# Nanobody design against an imelysin-like protein from Acinetobacter

Target, the Acinetobacter imelysin-like domain-containing protein: MNIKLFTALFLIIALSACNKEPEQHATAQTDRPTLTAQFEQSDEMISKYLDQLDDPNTTLDDKTRIVCQDYPKEYKSNYMPNLLKLNPENYTETKLLSDLDIALNYYKEKENIQCKDTK

Starting nanobody (VHH): QVQLVETGGGLVQAGGSLRLSCAASGRTISDFAMAWFRQAPGTEREFVALINWVDITFYADSVKGRFVISRDNDKNMAYLQMNSLKSEDTAIYYCGATERPVTPSQIRPERFDYWGQGTQVTVSS

Predicted complex (target, then binder):
Amino acid sequence: MNIKLFTALFLIIALSACNKEPEQHATAQTDRPTLTAQFEQSDEMISKYLDQLDDPNTTLDDKTRIVCQDYPKEYKSNYMPNLLKLNPENYTETKLLSDLDIALNYYKEKENIQCKDTK
Amino acid sequence: QVQLVETGGGLVQAGGSLRLSCAASGRTISDFAMAWFRQAPGTEREFVALINWVDITFYADSVKGRFVISRDNDKNMAYLQMNSLKSEDTAIYYCGATERPVTPSQIRPERFDYWGQGTQVTVSS
């Protein structure tokens, strides 16, 4: 599986969903190569976090930092905003945050991680 | 433990359609990301389509616009609707399931813990 595959599908869906007729001047079109590159960079970073979380050699301290800080920060700052801009017809903030929570809870349960809840 | 069984394969003419089904038992598919992979003789198992816990989907470039993955949690089924079939789509199609989080760059066979036996799809010209 490669980023090209995801990007091509996402762009096709976004163009079909956003462009109701061919001559429309959607602002998303002018930024798509930049948004795609930013999304792919964030996807690669999150992929590395997932590899670290699945690596038995990664320390519990590092796994805890990834789950509680780095992963959600990268997801919310880069991954989710770029994906929402690329395909606003198929994604919502609520849906993408739910997907993040499921992923984080998987590792919290697997590794018995508790994040500091000081809010 | 979840068991997966694929059905719906067969012989079809190029340009035709098939719908593959993946029946799950033992556990609910709502706990999994569900995916279809395929393998032609002499090749590695290749990603086709994935649908995750919140119905976010991903597709291989070679099938975009022609294939649609879906699932029905109430029936414990995943599906692959295959339209506009080409001879290049000839392969054994496998249903896979994983509890692990996936992003587009993490959809690899090694990330999937549960597999069906496969169903043959043959597209004749």

The site was largely helical. The binder's CDR2 lay against target Tyr91, Lys95, Leu96, Asp99 and Ile102. Its CDR3 ran from target Tyr106 and Tyr107, past Leu50, to the acidic Asp43, Asp51 and Asp54. Numbering is sequential along each chain, without an antibody numbering scheme.

Nothing was measured: all structures and outcomes were computed. A script chose the replacements, and each candidate was compared with the baseline, the best design up to that point.

## 1. T103S

Binder Thr103, in CDR3, hydrogen-bonded to target Asp43 and rested against Ile46. With T103S, computed binding held level. Serine kept the hydrogen bond but lost the Ile46 contact, suggesting that the threonine methyl was dispensable. The baseline stayed.

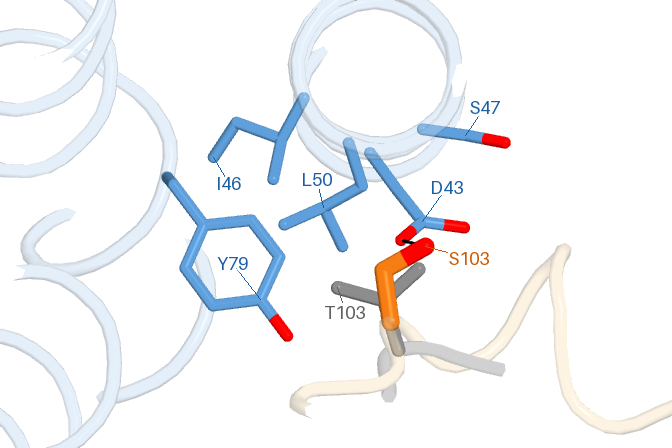
T103S near target Asp43, Ile46 and Ser47, with the old side chain gray, the new one orange and target residues blue. In every panel, a dashed line is a polar contact in that particular model; the description keeps to bonds found in a majority of the models.

## 2. E99R

Binder Glu99, in CDR3, only grazed target Tyr106. E99R ranked better and became the baseline. Arginine lay against Tyr106, while binder Trp53, Phe58 and Pro101 gained contacts with target Ala103, Phe39 and Leu50, respectively. A long cationic side chain can cover an aromatic ring, and it probably suited this acidic surface better than a carboxylate.

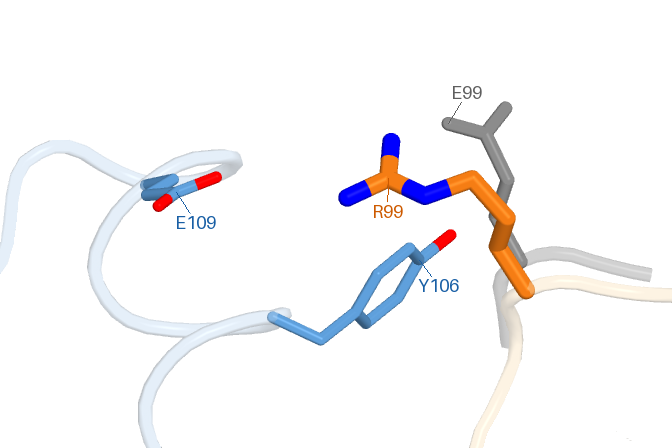
E99R with target Tyr106 and Glu109.

## 3. I56F, F58G and R99M

In the binder's CDR2, Ile56 touched target Tyr91, Leu96 and Asp99, and Phe58 touched target Phe39. Binder Arg99 met target Tyr106. Together, I56F, F58G and R99M sent computed binding sharply down, and they were dropped.

The new phenylalanine and methionine kept their predecessors' partners, but glycine lost Phe39, and binder Thr57 lost its backbone hydrogen bond to Tyr91. A looser CDR2 or the missing positive charge could have been responsible.

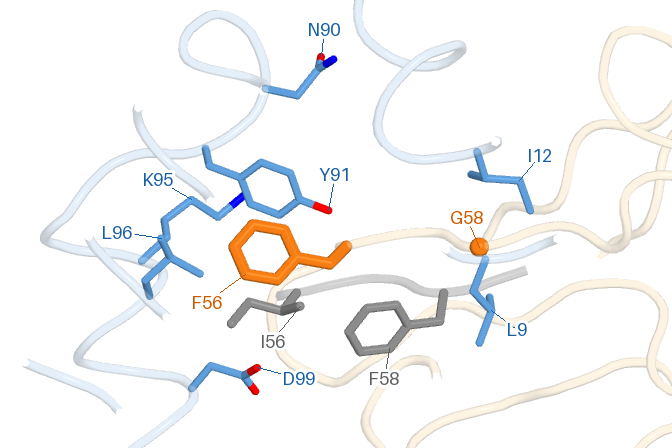
I56F and F58G near target Tyr91, Lys95, Leu96 and Asp99.

## 4. V54D, P104E and R111I

Binder Val54 touched target Lys95 and Asp99, with a backbone hydrogen bond to the lysine. In CDR3, Pro104 met target Phe39 and Asp43, and Arg111 formed a salt bridge with target Asp54. The candidate carrying V54D, P104E and R111I ranked far worse and was discarded.

It could not be placed reliably on the target, so its contacts were unknown. Adding acids and removing an arginine beside target aspartates plausibly caused repulsion.

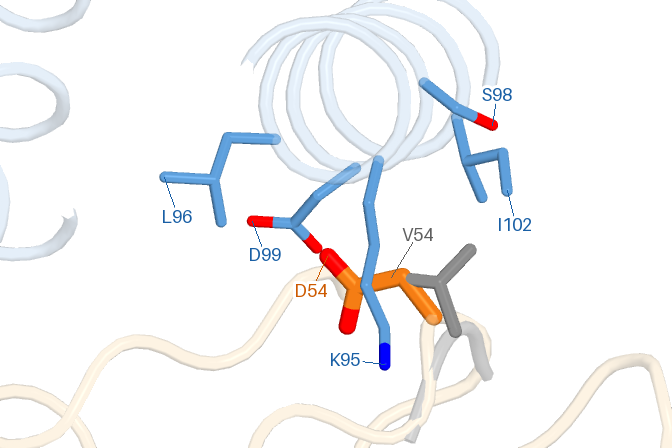
V54D, with the variant laid onto the earlier pose, near target Lys95, Ser98 and Asp99.

## 5. T28D

Binder Thr28, in CDR1, had no lasting contact with the target. T28D left the ranking essentially unchanged and was not kept. Aspartate made no steady contact either, so its charge was probably too distant to matter.

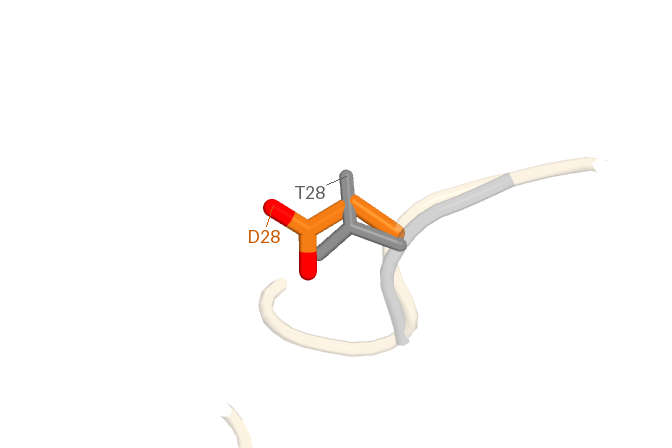
T28D, with the old binder laid onto the new pose and no target residue close enough to draw.

## 6. D55E

Binder Asp55, in CDR2, brushed target Tyr91 and Lys95. Computed binding was about the same with D55E, and the baseline stood. Glutamate stayed just as peripheral, its extra reach yielding no salt bridge to the lysine.

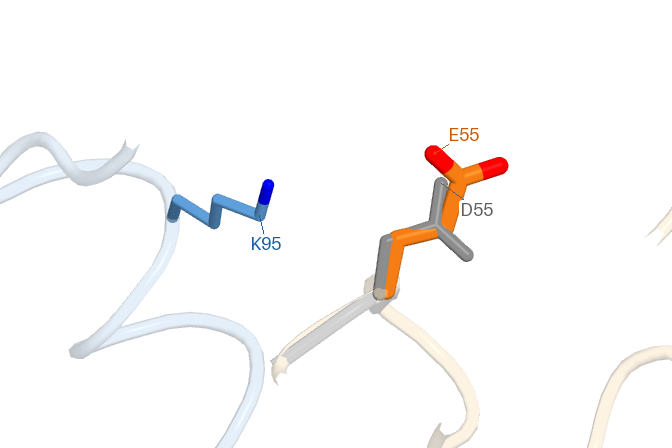
D55E beside target Lys95.

## 7. Q106G

Binder Gln106, in CDR3, hydrogen-bonded to target Ser47 and Asp51 and leaned on Leu50. Q106G was predicted to leave the complex about as stable, and the baseline was retained.

Glycine only skimmed Ser47, while binder Arg111 gained a salt bridge to Asp51. That bridge may have compensated, or the glutamine's bonds may have offered little over bonds to water.

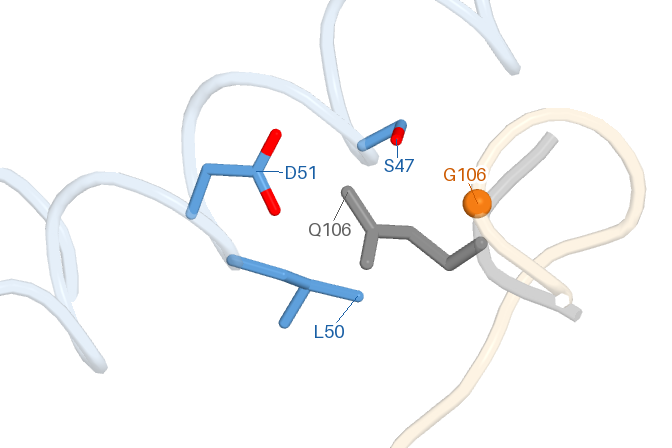
Q106G with target Ser47, Leu50 and Asp51.

## 8. D55V, I56Y and T57N

Binder Asp55 lay at the edge of target Tyr91 and Lys95, Ile56 met target Tyr91, Leu96 and Asp99, and the Thr57 backbone bonded to Tyr91. Combining D55V, I56Y and T57N was predicted to destabilize the complex greatly, so none was kept.

The new valine touched target Tyr91, Lys95 and Leu96, the tyrosine reached Leu83, and both formed backbone hydrogen bonds to target Asp99. However, binder Asn52 and Trp53 lost their bonds to that aspartate, and Val54 lost its bond to Lys95. CDR2 had apparently shifted into a poorer arrangement.

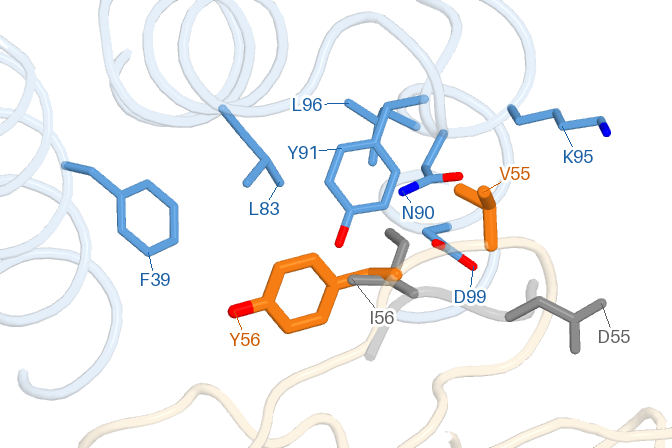
I56Y and D55V near target Leu83, Tyr91, Lys95, Leu96 and Asp99.

## 9. P104V, S105E and R108G

In CDR3, binder Pro104 touched target Phe39 and Asp43, Ser105 hydrogen-bonded to target Asp43 and Ser47, and Arg108 paired with target Asp51. Computed binding fell steeply with P104V, S105E and R108G, and the baseline remained.

Valine and glutamate made backbone bonds to Asp43, but the glutamate brought a like charge close to it. The Arg108 salt bridge and binder Thr103's bond to Asp43 disappeared. Poorer charge matching was a likely cause, though no replacement was isolated.

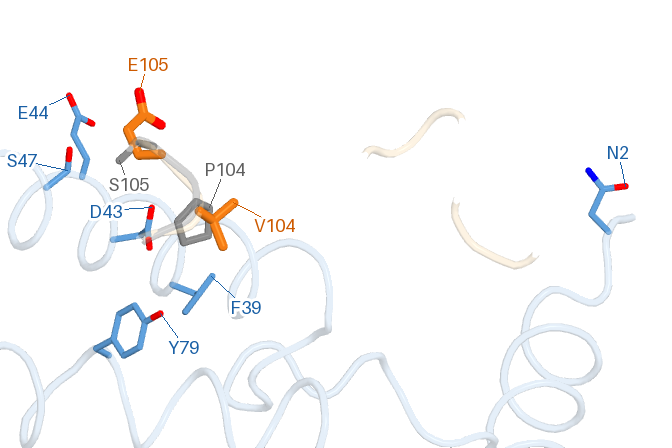
S105E and P104V near target Phe39, Asp43, Glu44 and Ser47.

## 10. T57N

Binder Thr57 bonded through its backbone to target Tyr91. On its own, T57N ranked level with the baseline and was not adopted. Asparagine kept the bond, as a main-chain interaction would allow, although binder Arg99 lost contact with target Tyr106. The loss in candidate 8 therefore probably involved its other replacements.

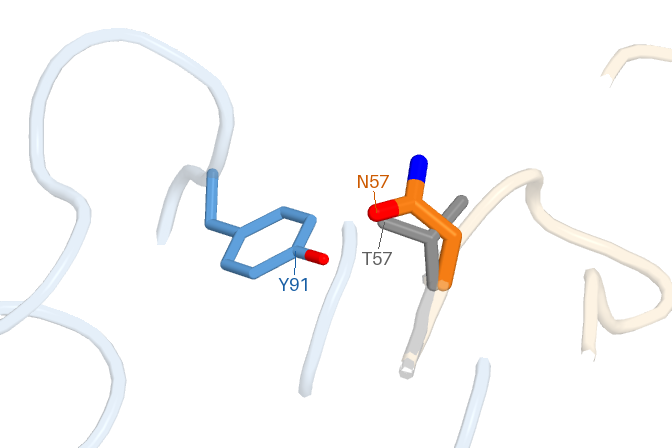
T57N beside target Tyr91.

## 11. I56N, V102P and S105G

Binder Ile56 sat against target Tyr91, Leu96 and Asp99, Val102 in CDR3 had no steady partner, and Ser105 bonded to target Asp43 and Ser47. With I56N, V102P and S105G, the candidate ranked far worse and was set aside.

Asparagine bonded to target Lys95 and Asp99 but left Tyr91 and Leu96, and binder Val54 lost its bond to Lys95. Proline made no steady contact, and glycine hardly reached Asp43. The new polar bonds seemingly could not replace the lost nonpolar cover and serine bonds.

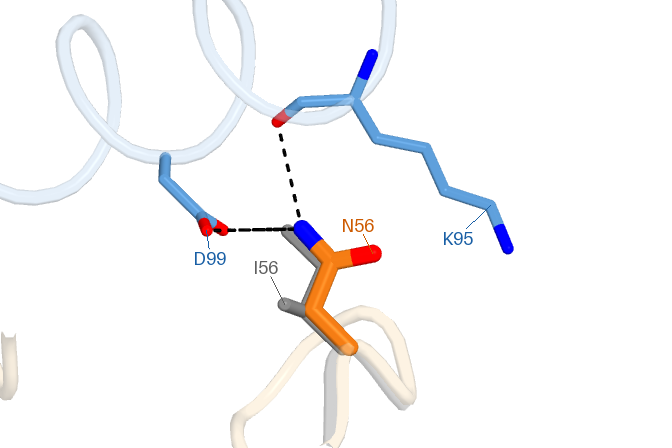
I56N near target Lys95 and Asp99, with the old binder laid onto the new pose.

## 12. N52Y, P104Y and Q106S

Binder Asn52, in CDR2, hydrogen-bonded to target Asp99. Binder Pro104 met target Phe39 and Asp43, and Gln106 engaged target Ser47, Leu50 and Asp51. N52Y, P104Y and Q106S together lowered computed binding and were not carried forward.

Binder Tyr52 touched target Asp99 without bonding, Tyr104 made a backbone bond to Asp43, and Ser106 made only faint contact. Binder Trp53 and Val54 lost their earlier hydrogen bonds. Since removing the glutamine had been tolerated, the tyrosines were the likelier causes.

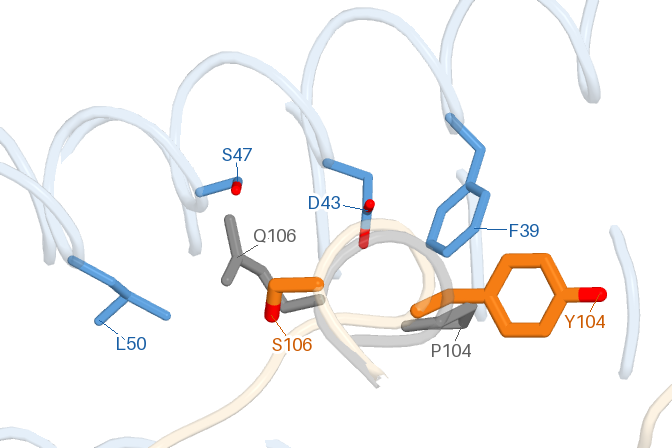
Q106S and P104Y near target Phe39, Asp43, Ser47 and Leu50, with the old binder laid onto the new pose.

## 13. N52S

This candidate changed only binder Asn52, a hydrogen-bond partner of target Asp99. N52S was predicted to destabilize the complex, leaving the baseline in place.

Serine scarcely reached the aspartate. As with tyrosine, binder Trp53 lost its bond to target Asp99 and its contact with Ala103, and Val54 lost its bond to Lys95. Asparagine seemed to have the length and bonding geometry to position its neighbors.

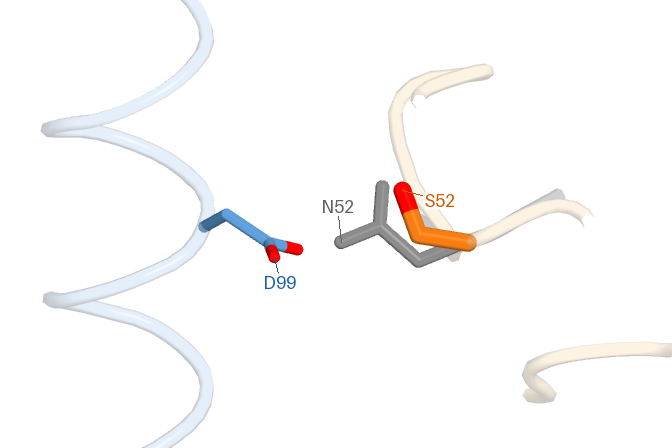
N52S beside target Asp99.

## 14. R100H

Binder Arg100, in CDR3, lay against target Tyr106. Computed binding went down with R100H, which was dropped. Histidine kept that contact and added a hydrogen bond to the tyrosine, but binder Pro101 lost target Leu50 and binder Ser105 lost its bond to target Ser47. Arginine's reach and charge may have seated the loop better.

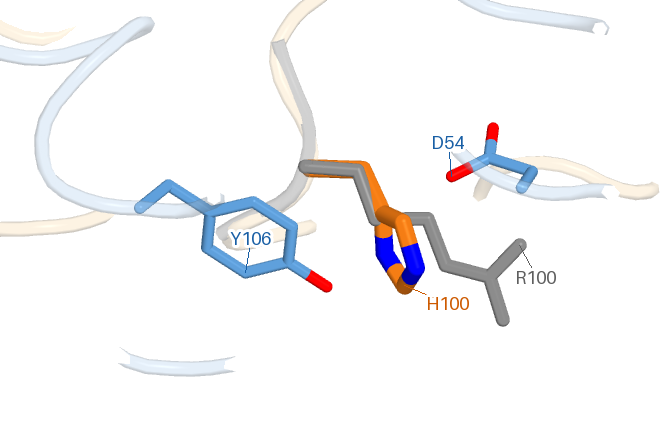
R100H with target Asp54 and Tyr106.

## 15. I56L, R99G and P101S

Binder Ile56 contacted target Tyr91, Leu96 and Asp99, Arg99 met target Tyr106, and Pro101 nestled among target Leu50, Ala103, Tyr106 and Tyr107. The combination of I56L, R99G and P101S ranked far below the baseline and was discarded.

Leucine preserved the isoleucine's contacts, whereas glycine nearly lost Tyr106 and serine retained only Ala103. Uncovering this hydrophobic patch, perhaps with added CDR3 flexibility, was the likeliest explanation.

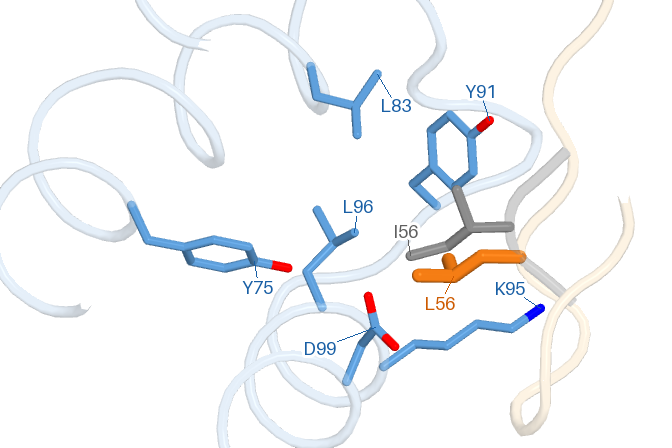
I56L near target Tyr91, Lys95, Leu96 and Asp99.

## 16. D31L, I56M and Q106G

Binder Asp31, in CDR1, had no steady target contact. Binder Ile56 touched target Tyr91, Leu96 and Asp99, and Gln106 met target Ser47, Leu50 and Asp51. D31L, I56M and Q106G were together predicted to stabilize the complex, and all entered the baseline.

Leucine reached target Ile102, methionine kept the isoleucine's partners, and binder Arg111 again bridged to Asp51. Binder Val54 gained target Ser98, while Phe58 lost target Phe39. Q106G alone had been neutral, so the gain probably involved the new hydrophobic contact, the methionine's flexible fit, or both.

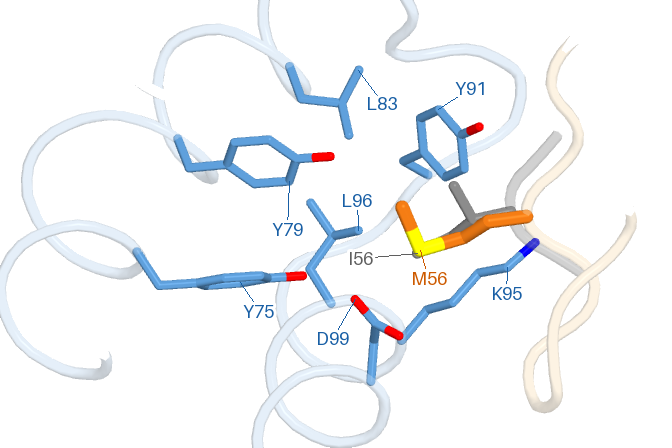
I56M near target Leu83, Tyr91, Leu96 and Asp99.

## 17. M56R

Binder Met56 rested against target Tyr91, Leu96 and Asp99. M56R ranked worse, and methionine was retained.

Arginine formed a salt bridge with target Asp99 and hydrogen bonds to Tyr79 and Tyr91, but gave up Leu96. Over in CDR3, binder Thr103 and Ser105 lost bonds to target Asp43. Placing a charge in this partly nonpolar recess may have cost more than it returned and nudged the whole binder.

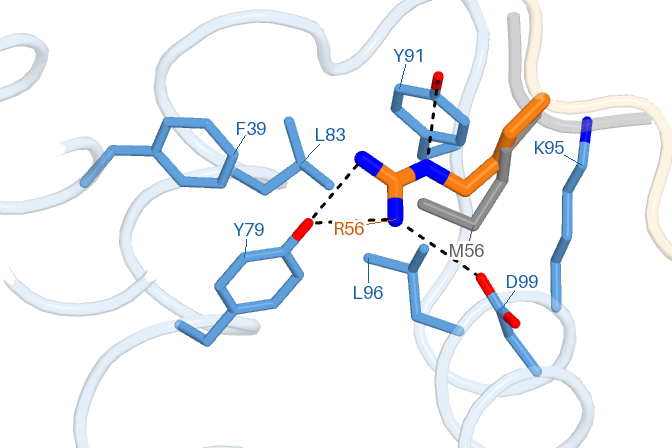
M56R near target Tyr79, Tyr91, Leu96 and Asp99.

## 18. L31F, R99L and R100W

Binder Leu31 touched target Ile102, while Arg99 and Arg100 both met target Tyr106. Computed binding dropped heavily with L31F, R99L and R100W, and the baseline stood. No dependable placement emerged, so contacts could not explain the result. Added bulk and lost positive charge were both possible causes.

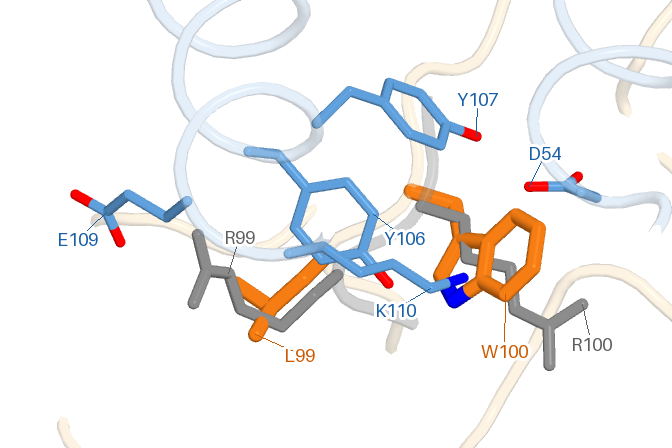
R100W and R99L near target Asp54, Tyr106, Tyr107 and Glu109.

## The final design and what the target favors

Candidate 16 was the best overall, carrying E99R, D31L, I56M and Q106G. It ranked far better than the start, with a confidently predicted interface.

Final sequence: QVQLVETGGGLVQAGGSLRLSCAASGRTISLFAMAWFRQAPGTEREFVALINWVDMTFYADSVKGRFVISRDNDKNMAYLQMNSLKSEDTAIYYCGATRRPVTPSGIRPERFDYWGQGTQVTVSS

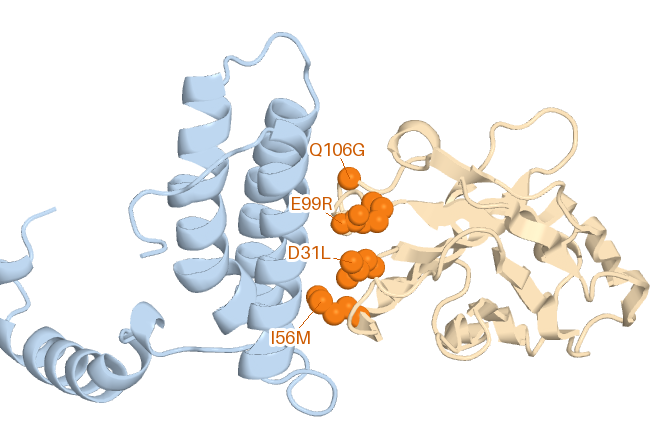
The final complex, with the target pale blue, the binder pale orange and side chains that differ from the start as orange spheres.

In CDR2, the predictions favored binder Asn52 bonded to target Asp99, with Trp53 and Val54 holding their neighboring contacts. Binder position 56 did best with methionine or isoleucine against target Tyr91 and Leu96. Leucine at binder position 31 covered target Ile102, though its benefit was never isolated.

In CDR3, they favored arginines at binder positions 99 and 100 beside target Tyr106. The best design also kept Pro101 in the hydrophobic patch, small hydroxyl side chains at 103 and 105 for target Asp43, and Arg108 and Arg111 for target Asp51 and Asp54. Support for these last features came mostly from combined replacements. Binder positions 28, 55, 57 and 106 tolerated the single replacements tried.

The predictions argued against acids facing the target's aspartates, removing CDR3 arginines, and trading nonpolar cover at binder position 56 for polar bonds. New hydrogen bonds repeatedly accompanied worse rankings when established contacts were lost elsewhere.